Designing a minibinder against Haemophilus influenzae TsaE

The chemical problem at this site on TsaE, a tRNA threonylcarbamoyladenosine biosynthesis protein from Haemophilus influenzae, was its mixed surface. Leucine, tyrosine and tryptophan side chains sat among charged groups and exposed backbone, mostly on loops. Covering such a surface displaces water, which helps at nonpolar groups but is costly wherever a polar group is left without a partner.

Target sequence: MESLTQYIPDEFSMLRFGKKFAEILLKLHTEKAIMVYLNGDLGAGKTTLTRGMLQGIGHQGNVKSPTYTLVEEYNIAGKMIYHFDLYRLADPEELEFMGIRDYFNTDSICLIEWSEKGQGILPEADILVNIDYYDDARNIELIAQTNLGKNIISAFSN

Starting 63-residue binder: MTKAERFLERADEYLAELRAAGVKGLDREQLARMERIAAEFGVDLADVYDELERRVVEALHGR

Co-folded model of the target and the binder:
Amino acid sequence: MESLTQYIPDEFSMLRFGKKFAEILLKLHTEKAIMVYLNGDLGAGKTTLTRGMLQGIGHQGNVKSPTYTLVEEYNIAGKMIYHFDLYRLADPEELEFMGIRDYFNTDSICLIEWSEKGQGILPEADILVNIDYYDDARNIELIAQTNLGKNIISAFSN
Amino acid sequence: MTKAERFLERADEYLAELRAAGVKGLDREQLARMERIAAEFGVDLADVYDELERRVVEALHGR
């Protein structure tokens, strides 16, 4: 399994990493969503990374986690990006009632916080993003789950 | 004070305990405890999620 670990010393570095990650994803054209699972404890930086990704590729405005709405959509450079926060999801089947399966079956990017809450309904990740504490900094680990995930990680090296 | 404000004051006390113990963020067990604390005040943690996250970062990440 291919992986990459990146030391993130501060918030600026998190935002910059997010921008690079999003730029790589934007270049991909797929039949189905690129599934990105964002893992980390509350306060680890999942939403900060997401803000860096969205703002880094042109989103104008704030980026907050959609804890209430469960999903927020963004159209940036002709690409649909769906930011999920499933923290309050009680039953994965609730996602079916929201009509989100079409989001997964198009050329889109899905960024998912608290993805375990949607287990059984969410497509498997292409890439896992693990944000861990390292003193006052963070380490980000990207773990490829599919060949697409491996290609994404390889692109960071280029 | 609102219920959310009273909860957040209690949450700060718990965060101070975690900081003293060297904890850097809320793992799932500590988050579950925070959820139980919120319930004592009649607060759904989802309703104060952004504010709690900001407080966790400030209290536990080297500030």
């Amino acid at each position: 399994m291919e992986s990459l670990t990146q030391y993130i010393p501060d918030e600026f570095s998190m935002l910059r990493f997010g921008k690079k990650f999003a730029e790589i994803l934007l270049k991909l054209h797929t039949e189905k969503a690129i599934m990105v699972y964002l893992n980390g404890d509350l306060g680890a930086g999942k939403t900060t990374l997401t803000r860096g990704m969205l703002q880094g590729i042109g989103h104008q405005g704030n980026v907050k986690s959609p804890t209430y709405t469960l999903v927020e959509e963004y159209n940036i450079a002709g690409k649909m990006i769906y930011h999920f926060d499933l923290y309050r999801l009680a039953d994965p089947e609730e996602l079916e009632f929201m009509g989100i399966r079409d989001y997964f079956n198009t050329d889109s990017i899905c960024l998912i916080e608290w993805s375990e809450k949607g287990q059984g309904i969410l497509p498997e990740a292409d890439i896992l993003v693990n944000i861990d504490y390292y003193d006052d900094a963070r380490n980000i680990e990207l773990i490829a789950q599919t060949n697409l995930g491996k290609n994404i990680i390889s692109a960071f090296s280029n | 004070m609102t219920k959310a404000e009273r909860f957040l004051e209690r949450a700060d006390e718990y965060l101070a305990e975690l900081r003293a113990a060297g904890v850097k963020g809320l793992d799932r067990e500590q988050l579950a405890r925070m959820e139980r604390i919120a319930a004592e005040f009649g607060v759904d943690l989802a309703d104060v999620y952004d504010e709690l996250e900001r407080r966790v970062v400030e209290a536990l990440h080297g500030r």

Every structure, gain and loss described here was computed rather than measured. Each variant was built on the best design so far, called the baseline, and compared with it. Target residues are labelled as such, and all others belong to the binder.

1. Per the model, p.Asp50His probably enhanced recognition of the target. On helix 3, Asp50 had only grazed target Lys64, whereas histidine lay against target Lys64 and Ser65 and hydrogen-bonded to the serine's backbone. That fit apparently outweighed the loss of a hydrogen bond from Glu53 to the backbone of target Gly43. His50 entered the baseline.

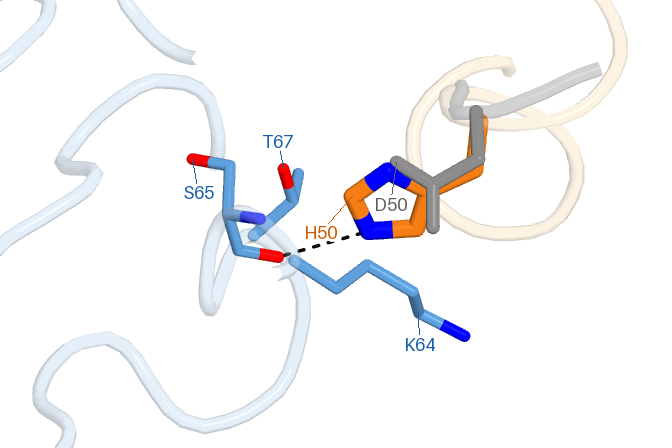
The p.Asp50His swap, with the old side chain gray, the new one orange, and target Lys64, Ser65 and Thr67 blue. Dashes in these pictures mark polar contacts in a single prediction; the text counts only contacts that most of the models share.

2. With p.Tyr49Gln, p.Leu52Gln and p.Glu53Ser in place, predicted engagement was far worse than the baseline's. All three helix 3 residues had touched target Leu42, and Tyr49 had also contacted target Thr67 and Tyr87 and hydrogen-bonded to target Trp114. No reliable bound arrangement emerged. Removing so much packing surface was a plausible cause, though no single swap could be blamed.

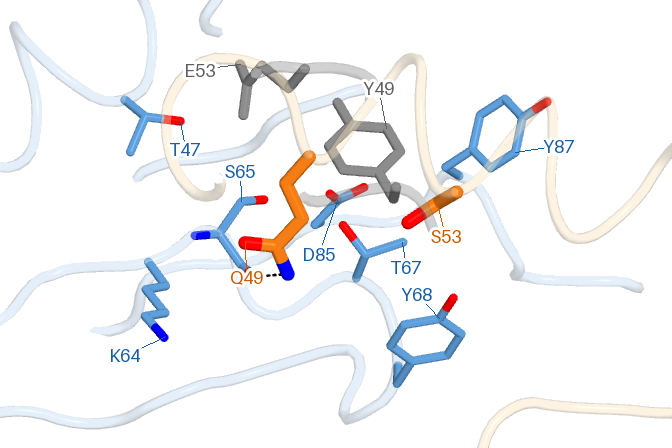
The p.Tyr49Gln and p.Glu53Ser swaps, with target residues including Lys64, Thr67 and Tyr87.

3. The swap p.Ala46Trp made predicted binding much weaker. Ala46, on helix 3, had nestled against target Tyr87 and Arg88, and with tryptophan the binder could not be placed convincingly. A space suited to a methyl group probably could not accommodate an indole ring.

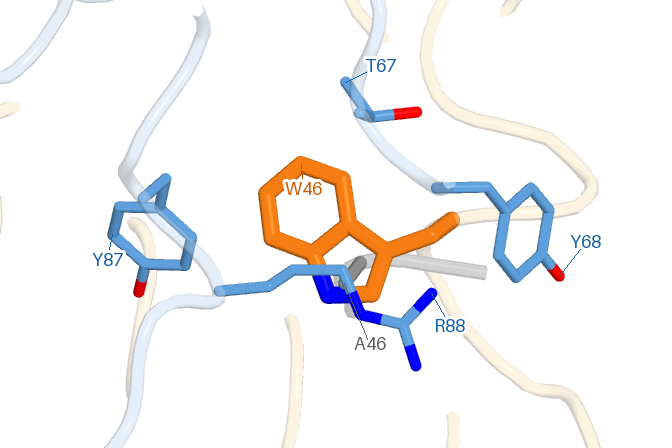
The p.Ala46Trp swap beside target Thr67, Tyr68, Tyr87 and Arg88.

4. The binder bearing p.Leu26Phe, p.His50Asp and p.His61Glu was expected to stick less well than the baseline. Phe26, in a loop, gained packing against target Leu42 and Tyr133, while Asp50 and Glu61 on helix 3 formed salt bridges with target Lys64 and Arg138, respectively. However, the hydrogen bond to target Ser65 disappeared, as did salt bridges from Lys24 to target Asp136 and from Arg28 to target Glu116. The new contacts seemingly did not repay those losses.

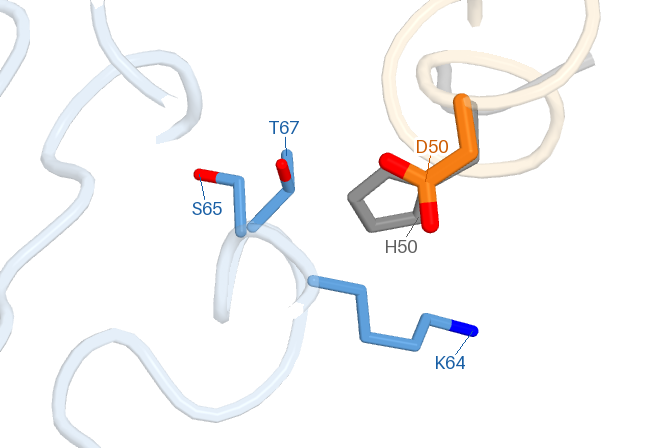
The p.His50Asp swap with target Lys64, Ser65 and Thr67.

5. According to the model, p.Lys24Tyr probably impaired recognition. This loop position stayed against target Tyr133, adding a hydrogen bond to it through the binder's backbone, and reached target Asp135. Neutral tyrosine could not keep the salt bridge to target Asp136, and Arg28 lost its bridge too, suggesting that the charge pairing was worth more than the aromatic contact.

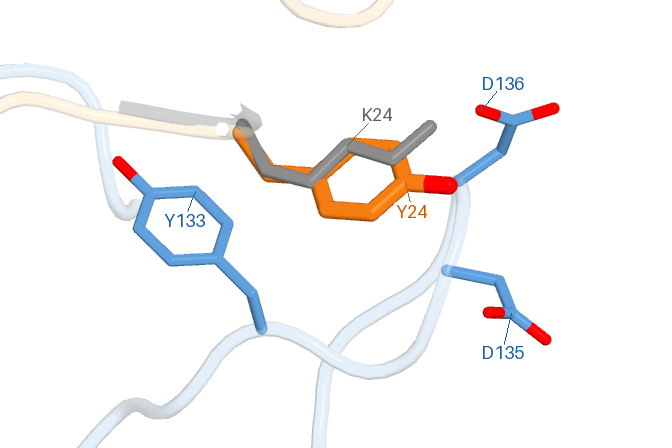
The p.Lys24Tyr swap with target Tyr133, Asp135 and Asp136.

6. With p.Val56Ile, modelled engagement fell below the baseline's. The larger helix 3 side chain rested on target Leu42, which valine had scarcely reached. Other contacts appeared too, but His61 lost its hydrogen bond to target Arg138. These mixed changes did not clearly explain the decline.

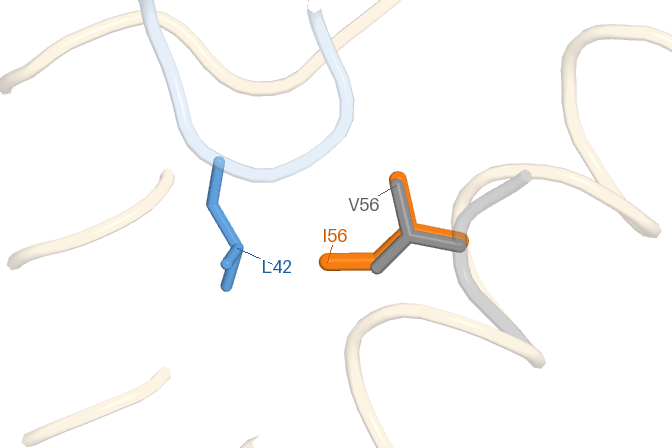
The p.Val56Ile swap next to target Leu42.

7. Together, p.Glu35Ile and p.Tyr49Phe made computed binding much weaker. Glu35 on helix 2 had hydrogen-bonded to target Tyr87, and Tyr49 to target Trp114. Neither replacement side chain could supply those bonds, and no dependable complex was found. One or both polar groups probably helped position the binder against these aromatic residues.

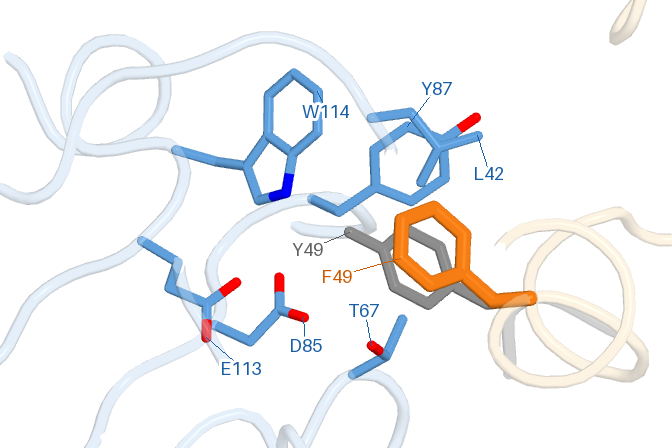
The p.Tyr49Phe swap among target residues including Leu42, Thr67, Tyr87 and Trp114.

8. The binder carrying p.His50Asp and p.His61Arg was predicted to hold the target less well than the baseline. Asp50 again exchanged the hydrogen bond to target Ser65 for a salt bridge with target Lys64. Arg61 put a positive charge beside target Arg138, where histidine had made a hydrogen bond, so repulsion may have contributed.

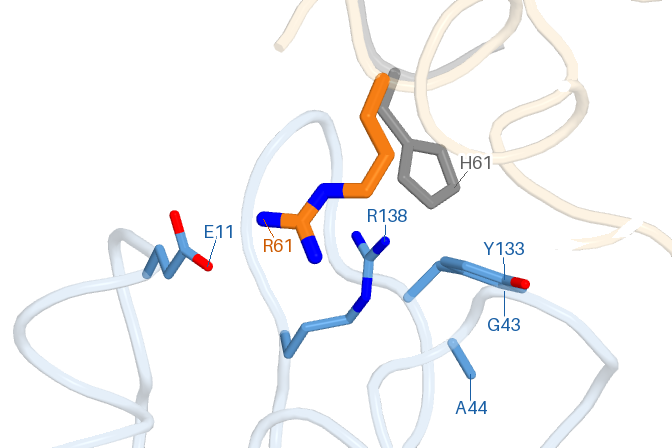
The p.His61Arg swap with target residues including Gly43, Tyr133 and Arg138.

9. Per the model, p.His50Asp with p.Val56Phe probably impaired recognition severely. Phe56 reached target Leu42 and Gly43, but position 50 let go of target Ser65, and Ala46 lost contact with target Tyr87 and Arg88. The bulky ring may have shifted helix 3, although its effect was not isolated.

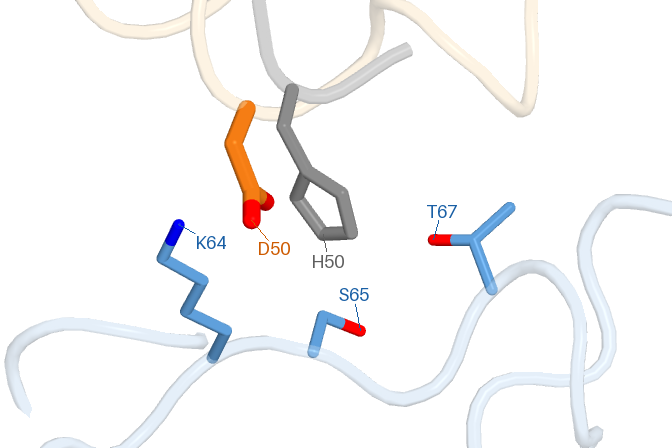
The p.His50Asp swap near target Lys64, Ser65 and Thr67.

10. With p.Leu26Trp and p.Leu45Gly in place, the target was engaged far worse in the prediction. Leu26 had only brushed target Asp41 and Leu42, while Leu45 had leaned on target Tyr87. The variant had no trustworthy placement. Glycine removed a packing side chain and may have loosened helix 3, while tryptophan may have crowded the loop.

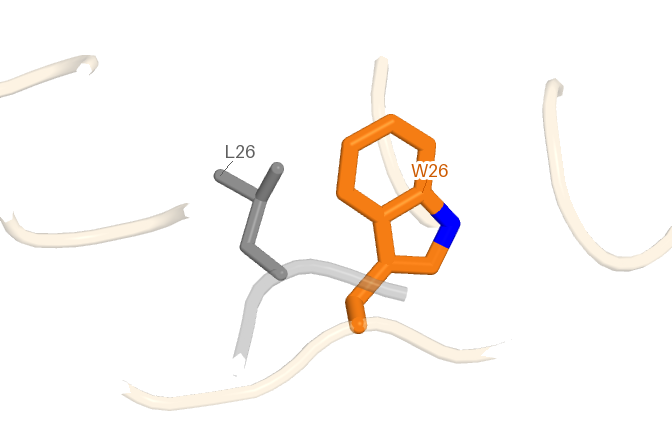
The p.Leu26Trp swap, with the old binder laid onto the new pose and no target residue near enough to draw.

11. The pair p.Glu58Arg and p.His61Gln made predicted binding stronger. Gln61 kept the hydrogen bond to target Arg138 and added one to the backbone of target Gly43, as suits an amide that can both donate and accept. Elsewhere, the backbones of Lys24 and Leu26 gained hydrogen bonds to target Tyr133 and the target Leu42 backbone, respectively. Position 58 on helix 3 had no lasting target contact before or after, so the contributions remained unresolved. Both swaps joined the baseline.

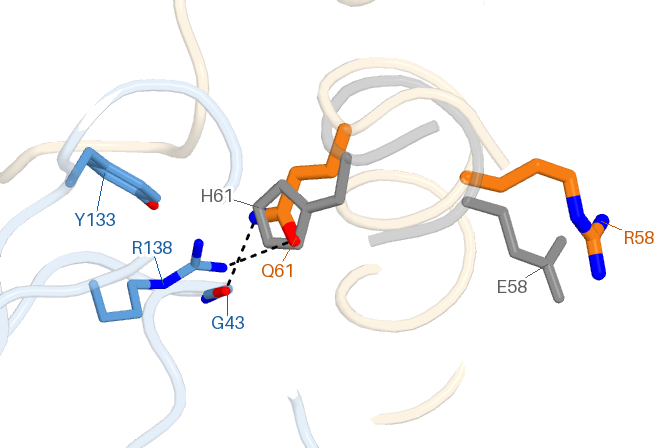
The p.His61Gln and p.Glu58Arg swaps, with target Gly43, Tyr133 and Arg138.

12. The binder bearing p.Gln61Glu was expected to stick worse than the new baseline. Glutamate formed a salt bridge with target Arg138 but gave up the bond to target Gly43, and the new backbone bonds from Lys24 and Leu26 vanished. Since the two side chains are nearly the same shape, the neutral amide seemed to suit this spot better than a complementary charge.

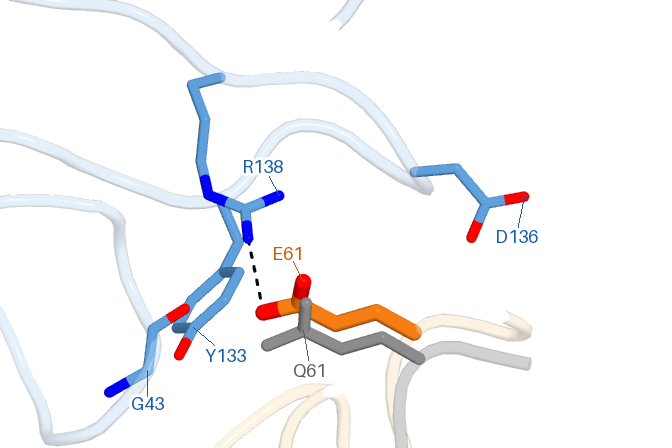
The p.Gln61Glu swap with target Gly43, Tyr133, Asp136 and Arg138.

13. In the model, p.Leu8Phe, p.Gln30Asn and p.Ala59Ile together probably enhanced recognition. These positions, on helices 1, 2 and 3 respectively, made no persistent target contact in either form. Tyr49 gained packing against target Trp114, perhaps through an adjustment of the binder's fold, but the contacts offered no direct explanation. All three swaps were carried forward.

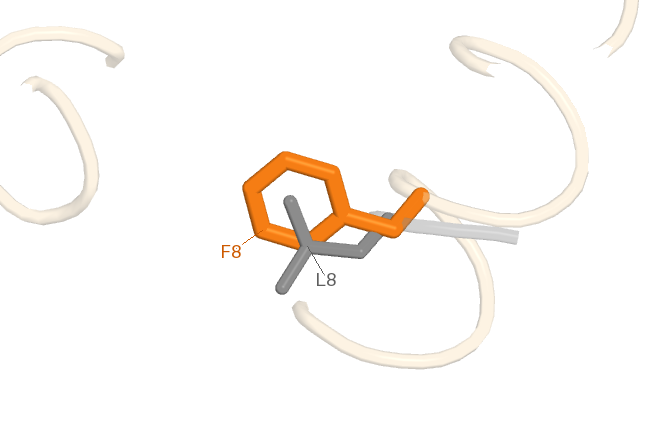
The p.Leu8Phe swap, with no target residue close enough to draw.

14. With p.Lys24Val, p.Arg28Phe and p.Glu53Met, computed engagement was far below the baseline's. The swaps removed the charges with which Lys24 and helix 2 residue Arg28 had paired with target Asp136 and Glu116, and replaced a side chain touching target Leu42. The binder found no convincing position, plausibly because nonpolar groups were poor partners for those acids.

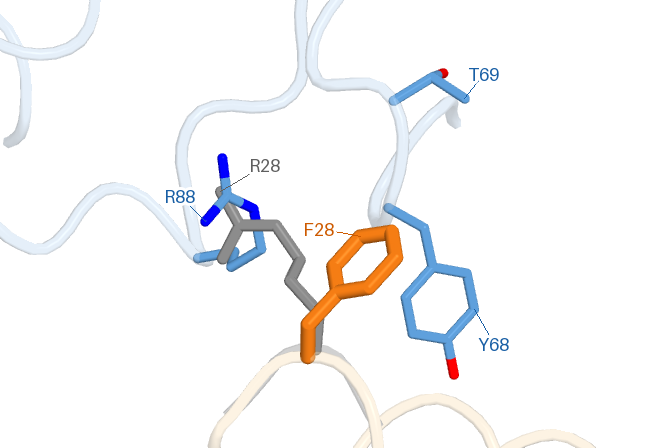
The p.Arg28Phe swap, with the old binder laid onto the new pose, beside target Tyr68, Thr69 and Arg88.

15. Combining p.Gly25Tyr and p.Glu35Ile made modelled binding much weaker. The Gly25 backbone had hydrogen-bonded to target Tyr133, and Glu35 to target Tyr87. No reliable complex resulted, and the loop may have needed glycine's flexibility. Both variants containing Ile35 had now fared very poorly, though each carried another swap.

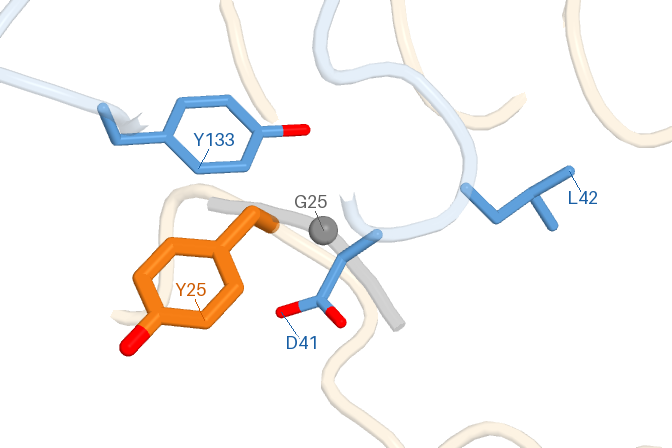
The p.Gly25Tyr swap with target Asp41, Leu42 and Tyr133.

16. The binder with p.Arg63Glu was predicted to stick less well than the baseline. Terminal Arg63 had sat near the like charge of target Arg138, but glutamate found no stable partner, and His50 lost contact with target Lys64. The contacts left it unclear why removing an apparent repulsion hurt.

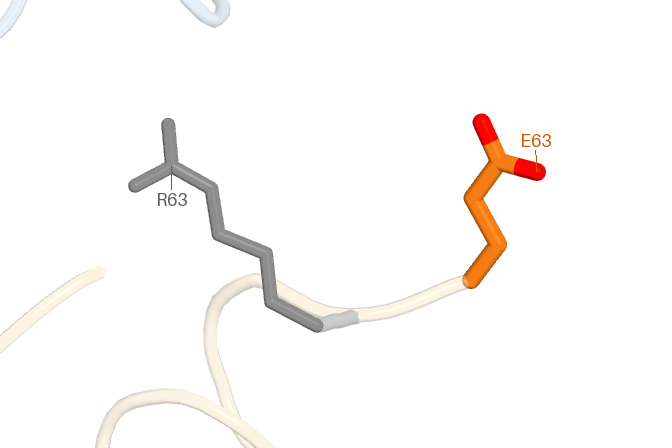
The p.Arg63Glu swap, with the old binder laid onto the new pose and no target residue within drawing range.

The best design overall was variant 13, predicted to be far better than the start. It carried p.Leu8Phe, p.Gln30Asn, p.Asp50His, p.Glu58Arg, p.Ala59Ile and p.His61Gln.

Final sequence: MTKAERFFERADEYLAELRAAGVKGLDRENLARMERIAAEFGVDLADVYHELERRVVRILQGR

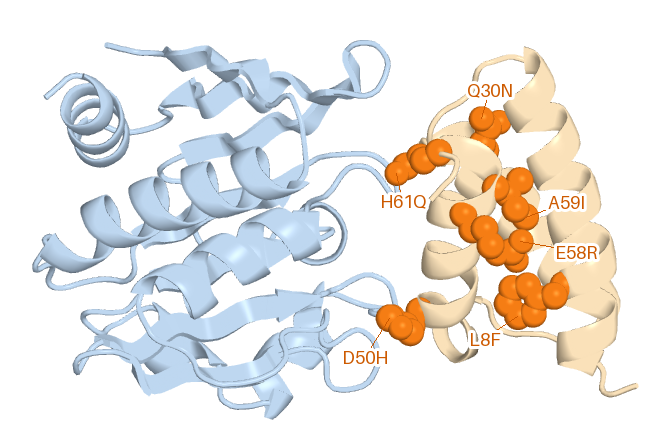
The final complex, with the target pale blue, the binder pale orange and side chains differing from the start as orange spheres.

Overall, the predictions favored an interface centred on Tyr49, its ring against target Leu42, Thr67, Tyr87 and Trp114 and its hydroxyl available for hydrogen bonding. Around target Tyr87, they favored a small residue at 46, with leucines retained at 31 and 45 and a polar partner at 35. His50 beside target Lys64, and Gln61 between target Gly43 and Arg138, each beat an acidic alternative. Positive side chains at 24 and 28 paired with target Asp136 and Glu116, while Gly25 and Leu26 supplied backbone hydrogen bonds.

The predictions argued against tryptophan at 46, extra bulk at 56, and acids at 50, 61 or 63, despite the positive target residues nearby. On the less direct evidence of combined swaps, they also disfavored aromatics at 25 and 26, glycine at 45, and exchanging established polar contacts for hydrophobic surface.